The surface this binder covered on its target, an HTH cro/C1-type domain-containing protein, centred on a patch of helical leucines and a phenylalanine. Polar side chains lined its rim, and the target's N-terminal tail ran alongside.

Target sequence: MKQVNHVKKYRGARGLSQLELAKRIGVTRQTINLIENDKYNPSLNLCINIAKTLNVTLDDLFLEGD

Starting minibinder, 89 residues: SNGTLRLDDSMSQEEAEKRLKDAIEKYKKENGKPDLDKVTMRVEEDEKTGLPRLILSIVDENGNSLTIDAVLSKKRQKKIMRLILKLLQ

This is the structural model for those sequences.
Amino acid sequence: MKQVNHVKKYRGARGLSQLELAKRIGVTRQTINLIENDKYNPSLNLCINIAKTLNVTLDDLFLEGD
Amino acid sequence: SNGTLRLDDSMSQEEAEKRLKDAIEKYKKENGKPDLDKVTMRVEEDEKTGLPRLILSIVDENGNSLTIDAVLSKKRQKKIMRLILKLLQ
């Protein structure tokens, strides 16, 4: 039921605003905001680019810790 | 053609990975290497089990599709996700 991703967590850890992350990725700030709020289903390629930019893995972004 | 591969925690890891490899390799043989811009991935919590549910969808320009729907423990999902990435690249 509930989708949770950790993009906001890792973006914040890097000290990046949504706009700064969006510029690095090549999408709009709105797209980043929608992803962070589980309202947009990004392509796998977009997910890979986000992970690389934040220096984390896809596992880090999408799999909850206990 | 359209297909859904369902994986769950009742399968051994060896069986789950074999089914995954077979499905993706069949898709690639029939339809070519998928465009990662047209692959989507979502993880949510499965209401019945509380385990992570990975839903990954491949669709090509001709409407051929493969959906992978896996309800597996977090540790197994990490292995599955890594194998998917290896097979799609």
């Amino acid at each position: 039921m509930k989708q949770v991703n950790h993009v906001k967590k890792y973006r914040g850890a890097r000290g990046l605003s949504q706009l700064e992350l969006a510029k690095r990725i090549g999408v709009t700030r709105q797209t980043i905001n929608l992803i962070e709020n589980d309202k947009y289903n990004p392509s796998l390629n977009l997910c890979i680019n986000i992970a690389k930019t934040l220096n984390v893995t896809l596992d880090d972004l999408f799999l909850e810790g206990d | 053609s359209n297909g859904t591969l369902r994986l769950d925690d009742s399968m051994s890891q060896e069986e789950a990975e074999k089914r995954l490899k077979d499905a993706i390799e069949k898709y690639k043989k029939e339809n070519g290497k998928p465009d990662l811009d047209k692959v989507t991935m979502r993880v949510e919590e499965d209401e019945k089990t509380g385990l992570p549910r990975l839903i990954l969808s491949i669709v090509d320009e001709n409407g051929n599709s493969l959906t992978i729907d896996a309800v597996l423990s977090k540790k197994r999902q990490k292995k599955i996700m890594r194998l998917i990435l290896k097979l799609l690249q």

Every verdict on binding here came from assessing predicted structures, so shapes and outcomes alike were computed rather than measured.

The binder met the target mainly through its second strand, the loop before it, and its second helix. Each design applied one or more swaps to the best binder so far, called the baseline. Residues belong to the binder unless marked as the target's.

## Design 1: Met81Tyr

Met81, in the second helix, rested against target Leu58 and Leu63. With Met81Tyr, the binder's predicted hold loosened greatly, and the starting design remained the baseline. The complex could not be modelled reliably. A rigid aromatic ring may not have fitted where flexible methionine had settled against the leucines.

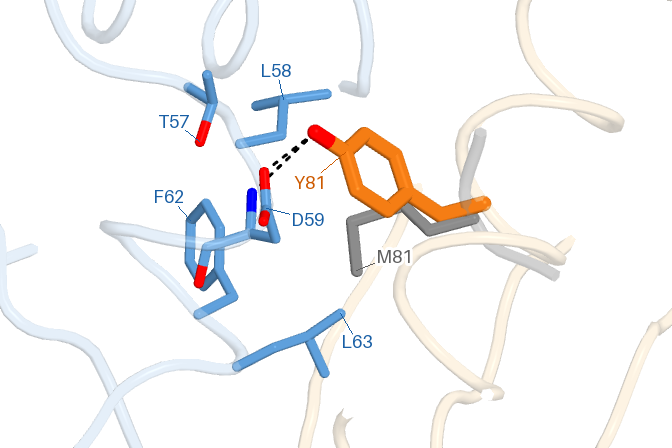
Met81Tyr, with the old side chain in gray, the new one in orange, and target residues including Leu58, Phe62 and Leu63 in blue. In every panel, a dashed line is a polar contact in that particular model; only those that persist from model to model count as bonds in the text.

## Design 2: Val39Asn/Arg42Asn/Pro52Trp/Lys78His

On the second strand, Val39 touched target Leu44 and shared a backbone hydrogen bond with it, while Arg42 met target Gln3. Pro52, on the third strand, grazed target Leu63, and helical Lys78 lay against target Asp59 and Leu63.

The swaps made the binder less sticky in the prediction and were dropped. Yet Asn39 kept valine's contacts, Asn42 and His78 hydrogen-bonded to target Gln3 and Asp59 respectively, and Trp52 reached target Val4 and Leu63. These gains did not explain the loss, though polar asparagine beside a leucine was one possible cost.

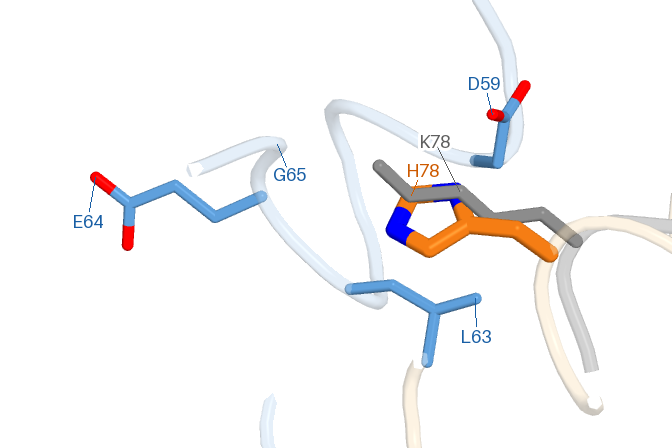
Lys78His beside target Asp59, Leu63, Glu64 and Gly65.

## Design 3: Val39Lys/Leu88Phe

Val39 sat against target Leu44, which Leu88 brushed from the second helix. When Val39Lys/Leu88Phe was introduced, predicted binding weakened sharply, and the baseline stood. No dependable arrangement emerged. Either a charge or a bulky ring near that leucine could have been responsible.

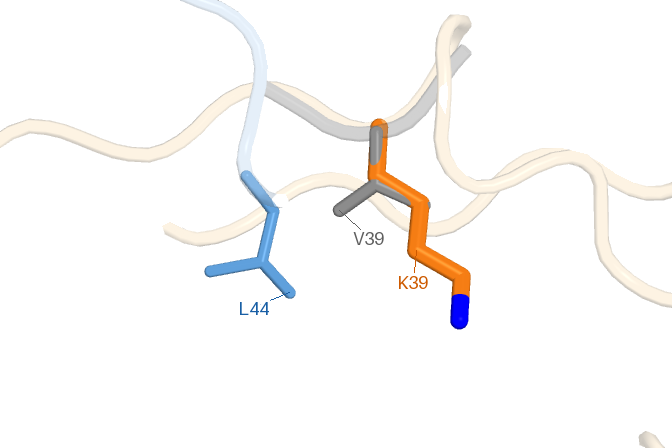
Val39Lys next to target Leu44.

## Design 4: Pro52Met/Leu56Val

Both third-strand residues made only glancing contact, Pro52 with target Leu63 and Leu56 with target Leu44. With these swaps, the modelled hold tightened, and this became the baseline.

Met52 now leaned on target Leu63, Val56 had no lasting contact, and Asp46 and Arg53 picked up target Met1. Methionine's longer nonpolar side chain plausibly covered the leucine better, although this design alone could not separate the swaps.

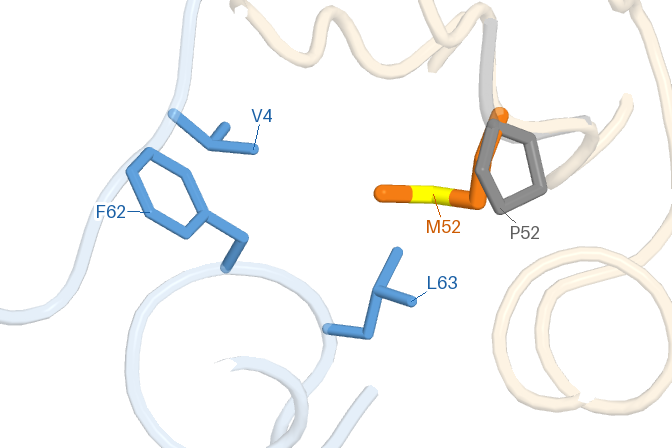
Pro52Met among target Val4, Phe62 and Leu63.

## Design 5: Val43Ile/Arg53Glu/Lys74Arg/Gln89Leu

In the new baseline, second-strand Val43 touched target Val4 and Phe62, with a backbone hydrogen bond to the former. Arg53 met target Met1, helical Lys74 met target Leu63, and terminal Gln89 skimmed target Ile48.

The swaps left the binder far less sticky in the prediction, and none was kept. Ile43 retained the backbone bond but traded side-chain contact with target Val4 for Leu63. Arg74 hydrogen-bonded to the backbone of target Leu63 and Glu64, contacts at 53 and 89 persisted, and Arg42 lost target Gln3. The strand may have sat less snugly against the target's tail.

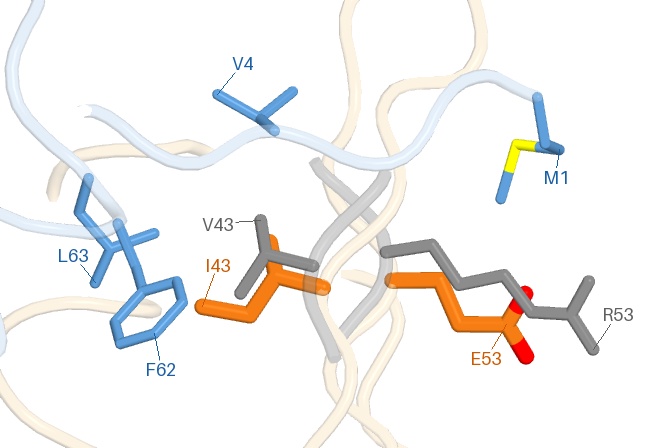
Val43Ile/Arg53Glu with target Met1, Val4, Phe62 and Leu63.

## Design 6: Glu44Ala/Glu45Asp

Further along the second strand, Glu44 lay across target Met1, Lys2 and Gln3, and Glu45 formed a backbone hydrogen bond with target Lys2. Once both were shortened, computed binding weakened, so the glutamates stayed.

Ala44 reached only target Met1, Asp45 lost the backbone bond, and Arg42 and Val43 no longer rested on target Gln3 and Val4. Longer side chains probably helped keep the tail alongside the strand.

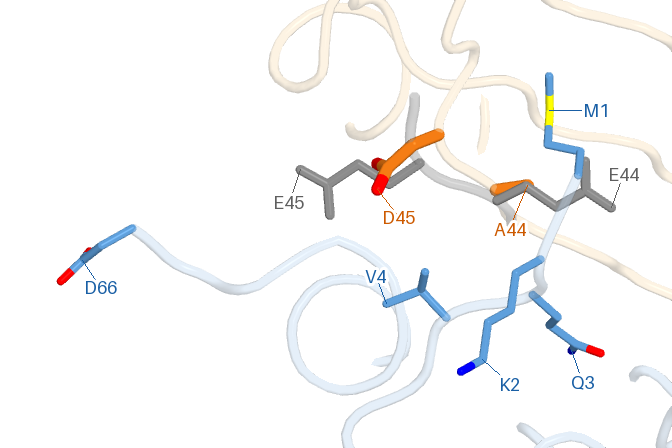
Glu44Ala/Glu45Asp along target Met1, Lys2, Gln3 and Val4.

## Design 7: Asp37Ser/Lys74Ala

Loop residue Asp37 hydrogen-bonded to target Asn45, and Lys74 leaned on target Leu63. With Asp37Ser/Lys74Ala, the predicted hold slackened greatly, and the pair was discarded. Both replacements only grazed the target, and Met52 lost target Leu63 too. The smaller side chains apparently lacked the necessary reach, though either could have dominated the loss.

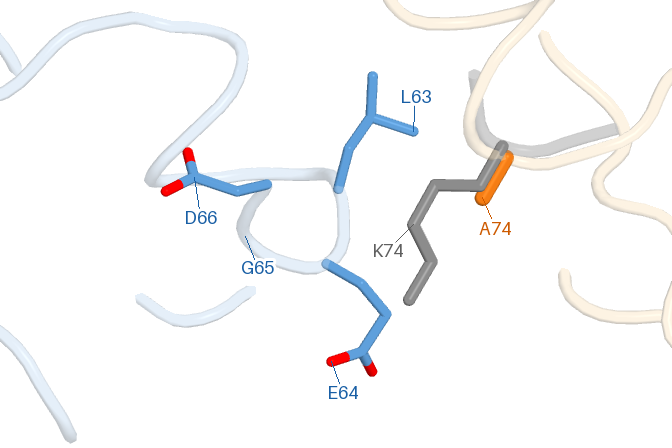
Lys74Ala near target Leu63, Glu64, Gly65 and Asp66.

## Design 8: Arg42Asp/Val43Asp/Glu44His/Arg82Lys

Arg42, Val43 and Glu44 lined the target's tail, with Val43 also on target Phe62. Helical Arg82 formed a salt bridge with target Asp59. These swaps rendered the modelled binder much less sticky, leaving the baseline unchanged.

Its placement on the target was uncertain. Burying aspartate at the nonpolar site of Val43 was a plausible penalty, but that swap was never tested alone.

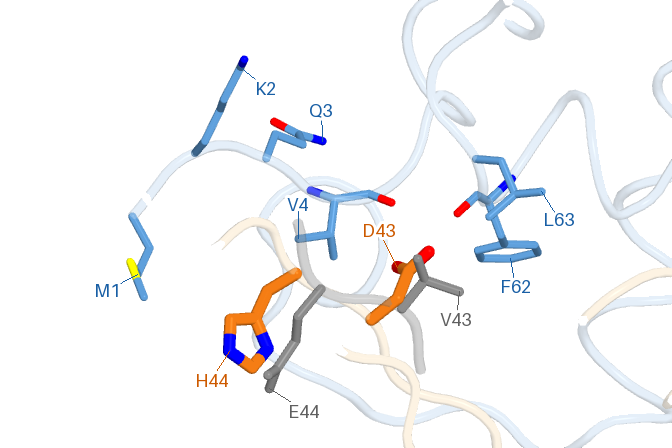
Val43Asp/Glu44His with target Met1 through Val4, Phe62 and Leu63.

## Design 9: Met41Ile

Met41 pointed from the second strand toward target Leu44, Leu58 and Phe62, touching each. When isoleucine replaced it, predicted binding improved, and the swap joined the baseline.

Of those contacts Ile41 kept only target Phe62, but it added a backbone hydrogen bond to target Pro42. Met81 also gained target Phe62. Isoleucine branches close to the backbone and favors strand geometry, which may have aligned the two chains better.

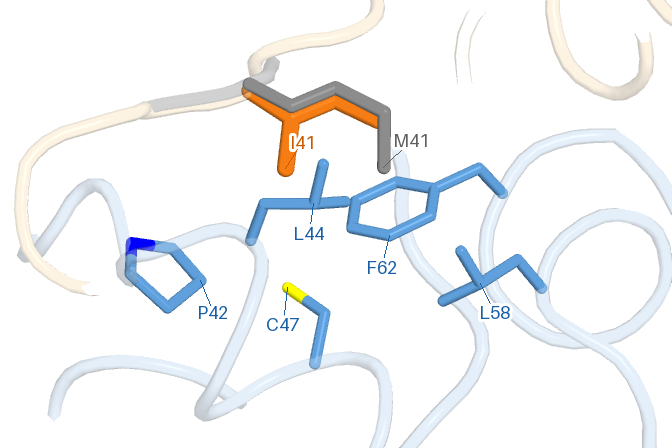
Met41Ile among target Pro42, Leu44, Cys47, Leu58 and Phe62.

## Design 10: Val39Ile/Arg42Asn

Val39 adjoined target Leu44, while Arg42 spanned target Gln3 and Asn41. With these swaps, the computed hold loosened, and neither was retained. Both positions kept their contacts, and Asn42 added a hydrogen bond to target Gln3, so the contacts offered no clear explanation.

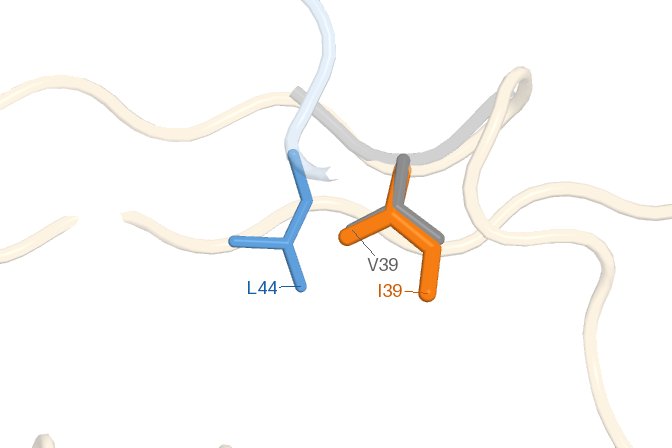
Val39Ile beside target Leu44.

## Design 11: Glu44Trp/Arg82His/Leu85Tyr/Leu88Met

Glu44 lay along the target's tail, and Arg82 paired with target Asp59. Further down the helix, Leu85 nestled against target Leu44, Ile48 and Leu58, while Leu88 brushed target Leu44.

The swaps made the binder less sticky in the prediction and were set aside. Trp44 and Met88 preserved their positions' contacts, but His82 exchanged the salt bridge for a hydrogen bond, and Tyr85 reached only target Ile48. Arg42 and Val43 also lost contacts with the tail. Poorer nonpolar packing and the missing charge pair may both have contributed.

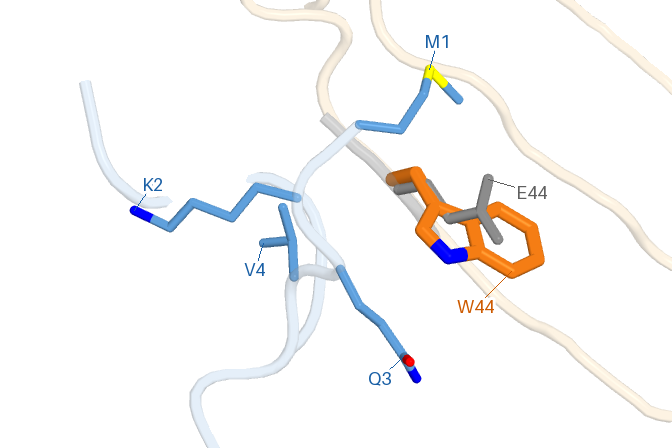
Glu44Trp alongside target Met1, Lys2, Gln3 and Val4.

## Design 12: Val39Leu/Leu85Ile

Val39 and Leu85 both touched target Leu44, and Leu85 also met target Ile48 and Leu58. When the pair was swapped, predicted binding fell steeply, so the baseline stayed.

Leu39 kept valine's contacts, Ile85 lost target Ile48, and Ile41 gained target Cys47. Such modest changes hardly accounted for the size of the drop, but the result suggested that shape mattered here as well as hydrophobicity.

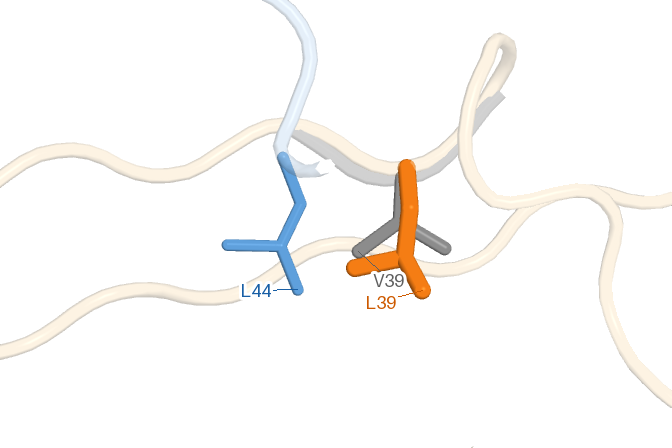
Val39Leu next to target Leu44.

## Design 13: Asp37Pro/Gln89Gly

Asp37 touched and hydrogen-bonded to target Asn45, while Gln89 scarcely reached target Ile48. With Asp37Pro/Gln89Gly, the expected hold became far looser, and the swaps were dropped. The prediction gave no trustworthy placement. Proline could not supply aspartate's side-chain hydrogen bond and might have distorted the loop, though a cost from glycine was not excluded.

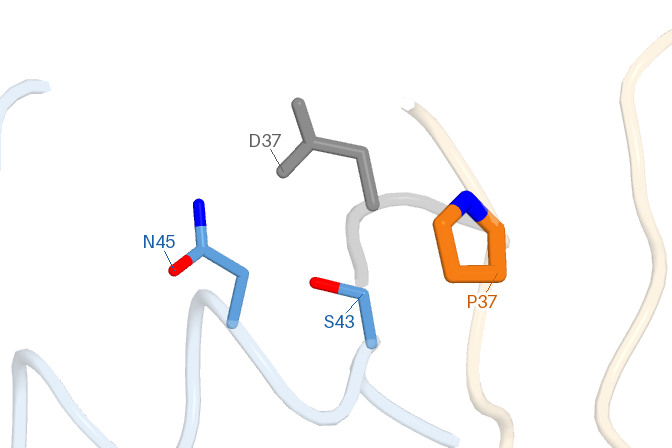
Asp37Pro, laid onto the baseline's pose, near target Ser43 and Asn45.

## Design 14: Val56Leu

Val56 had no persistent contact with the target. Restoring leucine left the modelled binder about as sticky as before, and valine stayed in the baseline. Leu56 again only grazed target Leu44. This indifference suggested that Pro52Met had supplied the gain in Design 4.

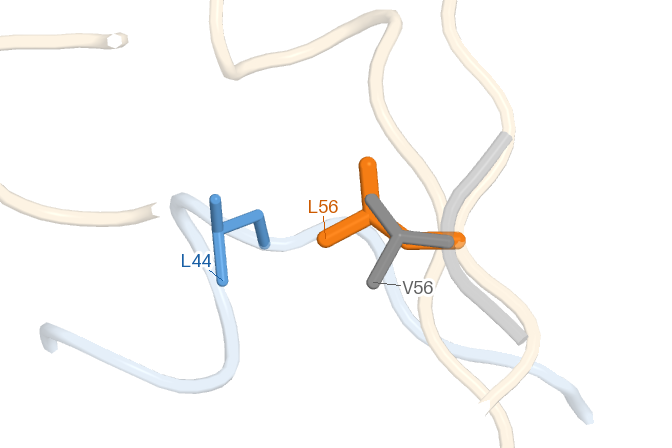
Val56Leu near target Leu44.

## Design 15: Glu25Asn

Glu25 sat in the first helix, away from the interface. When Glu25Asn was introduced, computed binding stayed about the same, and the swap was not adopted. Asn25 made no steady contact either, which probably explained why losing the charge mattered little.

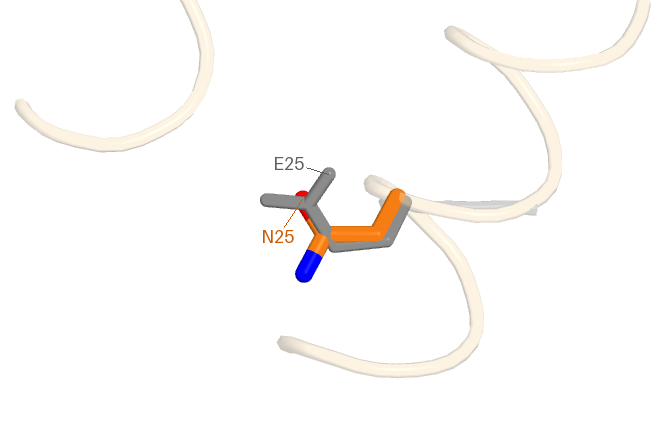
Glu25Asn, with no target residue close enough to show.

## Design 16: Gly3Asn/Lys21Glu/Ile55Val/Arg76Lys

Gly3 and Ile55 lay in the first and third strands, and Lys21 and Arg76 in the first and second helices. None consistently touched the target. With these swaps, the predicted hold tightened, making this the baseline.

The new residues also stayed off the interface, although Ile41 gained target Cys47. The contacts did not really explain the improvement. A subtle adjustment of the fold was possible, but no single swap could be credited.

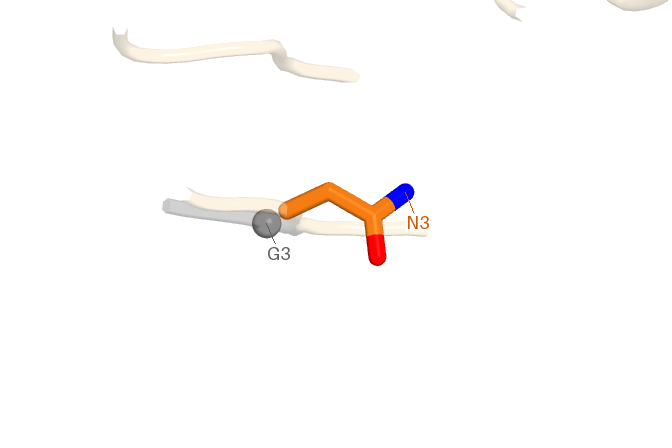
Gly3Asn, with no target residue near enough to appear.

## The resulting binder

Design 16 was the best overall, with predicted binding far better than the start's and a confidently modelled interface. It carried Gly3Asn/Lys21Glu/Met41Ile/Pro52Met/Ile55Val/Leu56Val/Arg76Lys.

Final sequence: SNNTLRLDDSMSQEEAEKRLEDAIEKYKKENGKPDLDKVTIRVEEDEKTGLMRLVVSIVDENGNSLTIDAVLSKKKQKKIMRLILKLLQ

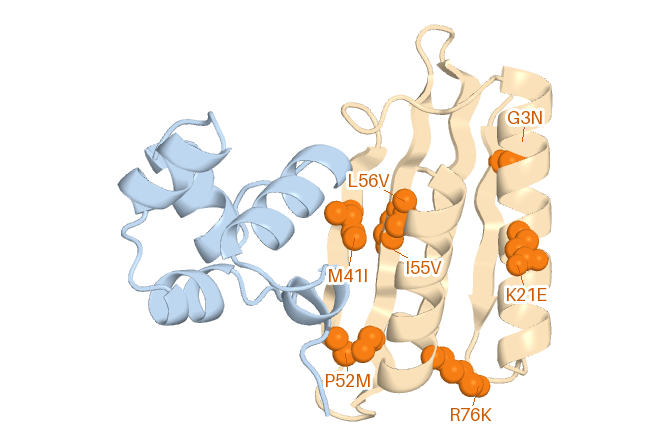
The whole final complex, with the target in pale blue, the binder in pale orange, and side chains that differ from the start as orange spheres.

## What this target wanted

The predictions favored a loop and strand that paired with the target's backbone: Leu36 with target Asn45, Val39 with target Leu44, Ile41 with target Pro42, and Val43 and Glu45 with the target's tail. Compact, branched, nonpolar side chains suited positions 39, 41 and 43, with the clearest evidence for Ile41.

Over the hydrophobic patch, they favored flexible methionines at 52 and 81 and leucine at 85. Around the rim, the best design kept Asp37 for target Asn45, Arg82 for the salt bridge to target Asp59, long side chains at 42 and 44 along the tail, and Lys74 and Lys78 against target Leu63.

The clearest thing to avoid was tyrosine at 81. Evidence from combined swaps also argued against replacing Val39 or Leu85, putting a charge at 43 or proline at 37, and shortening the rim's side chains. Extra contacts alone did not guarantee better predicted binding.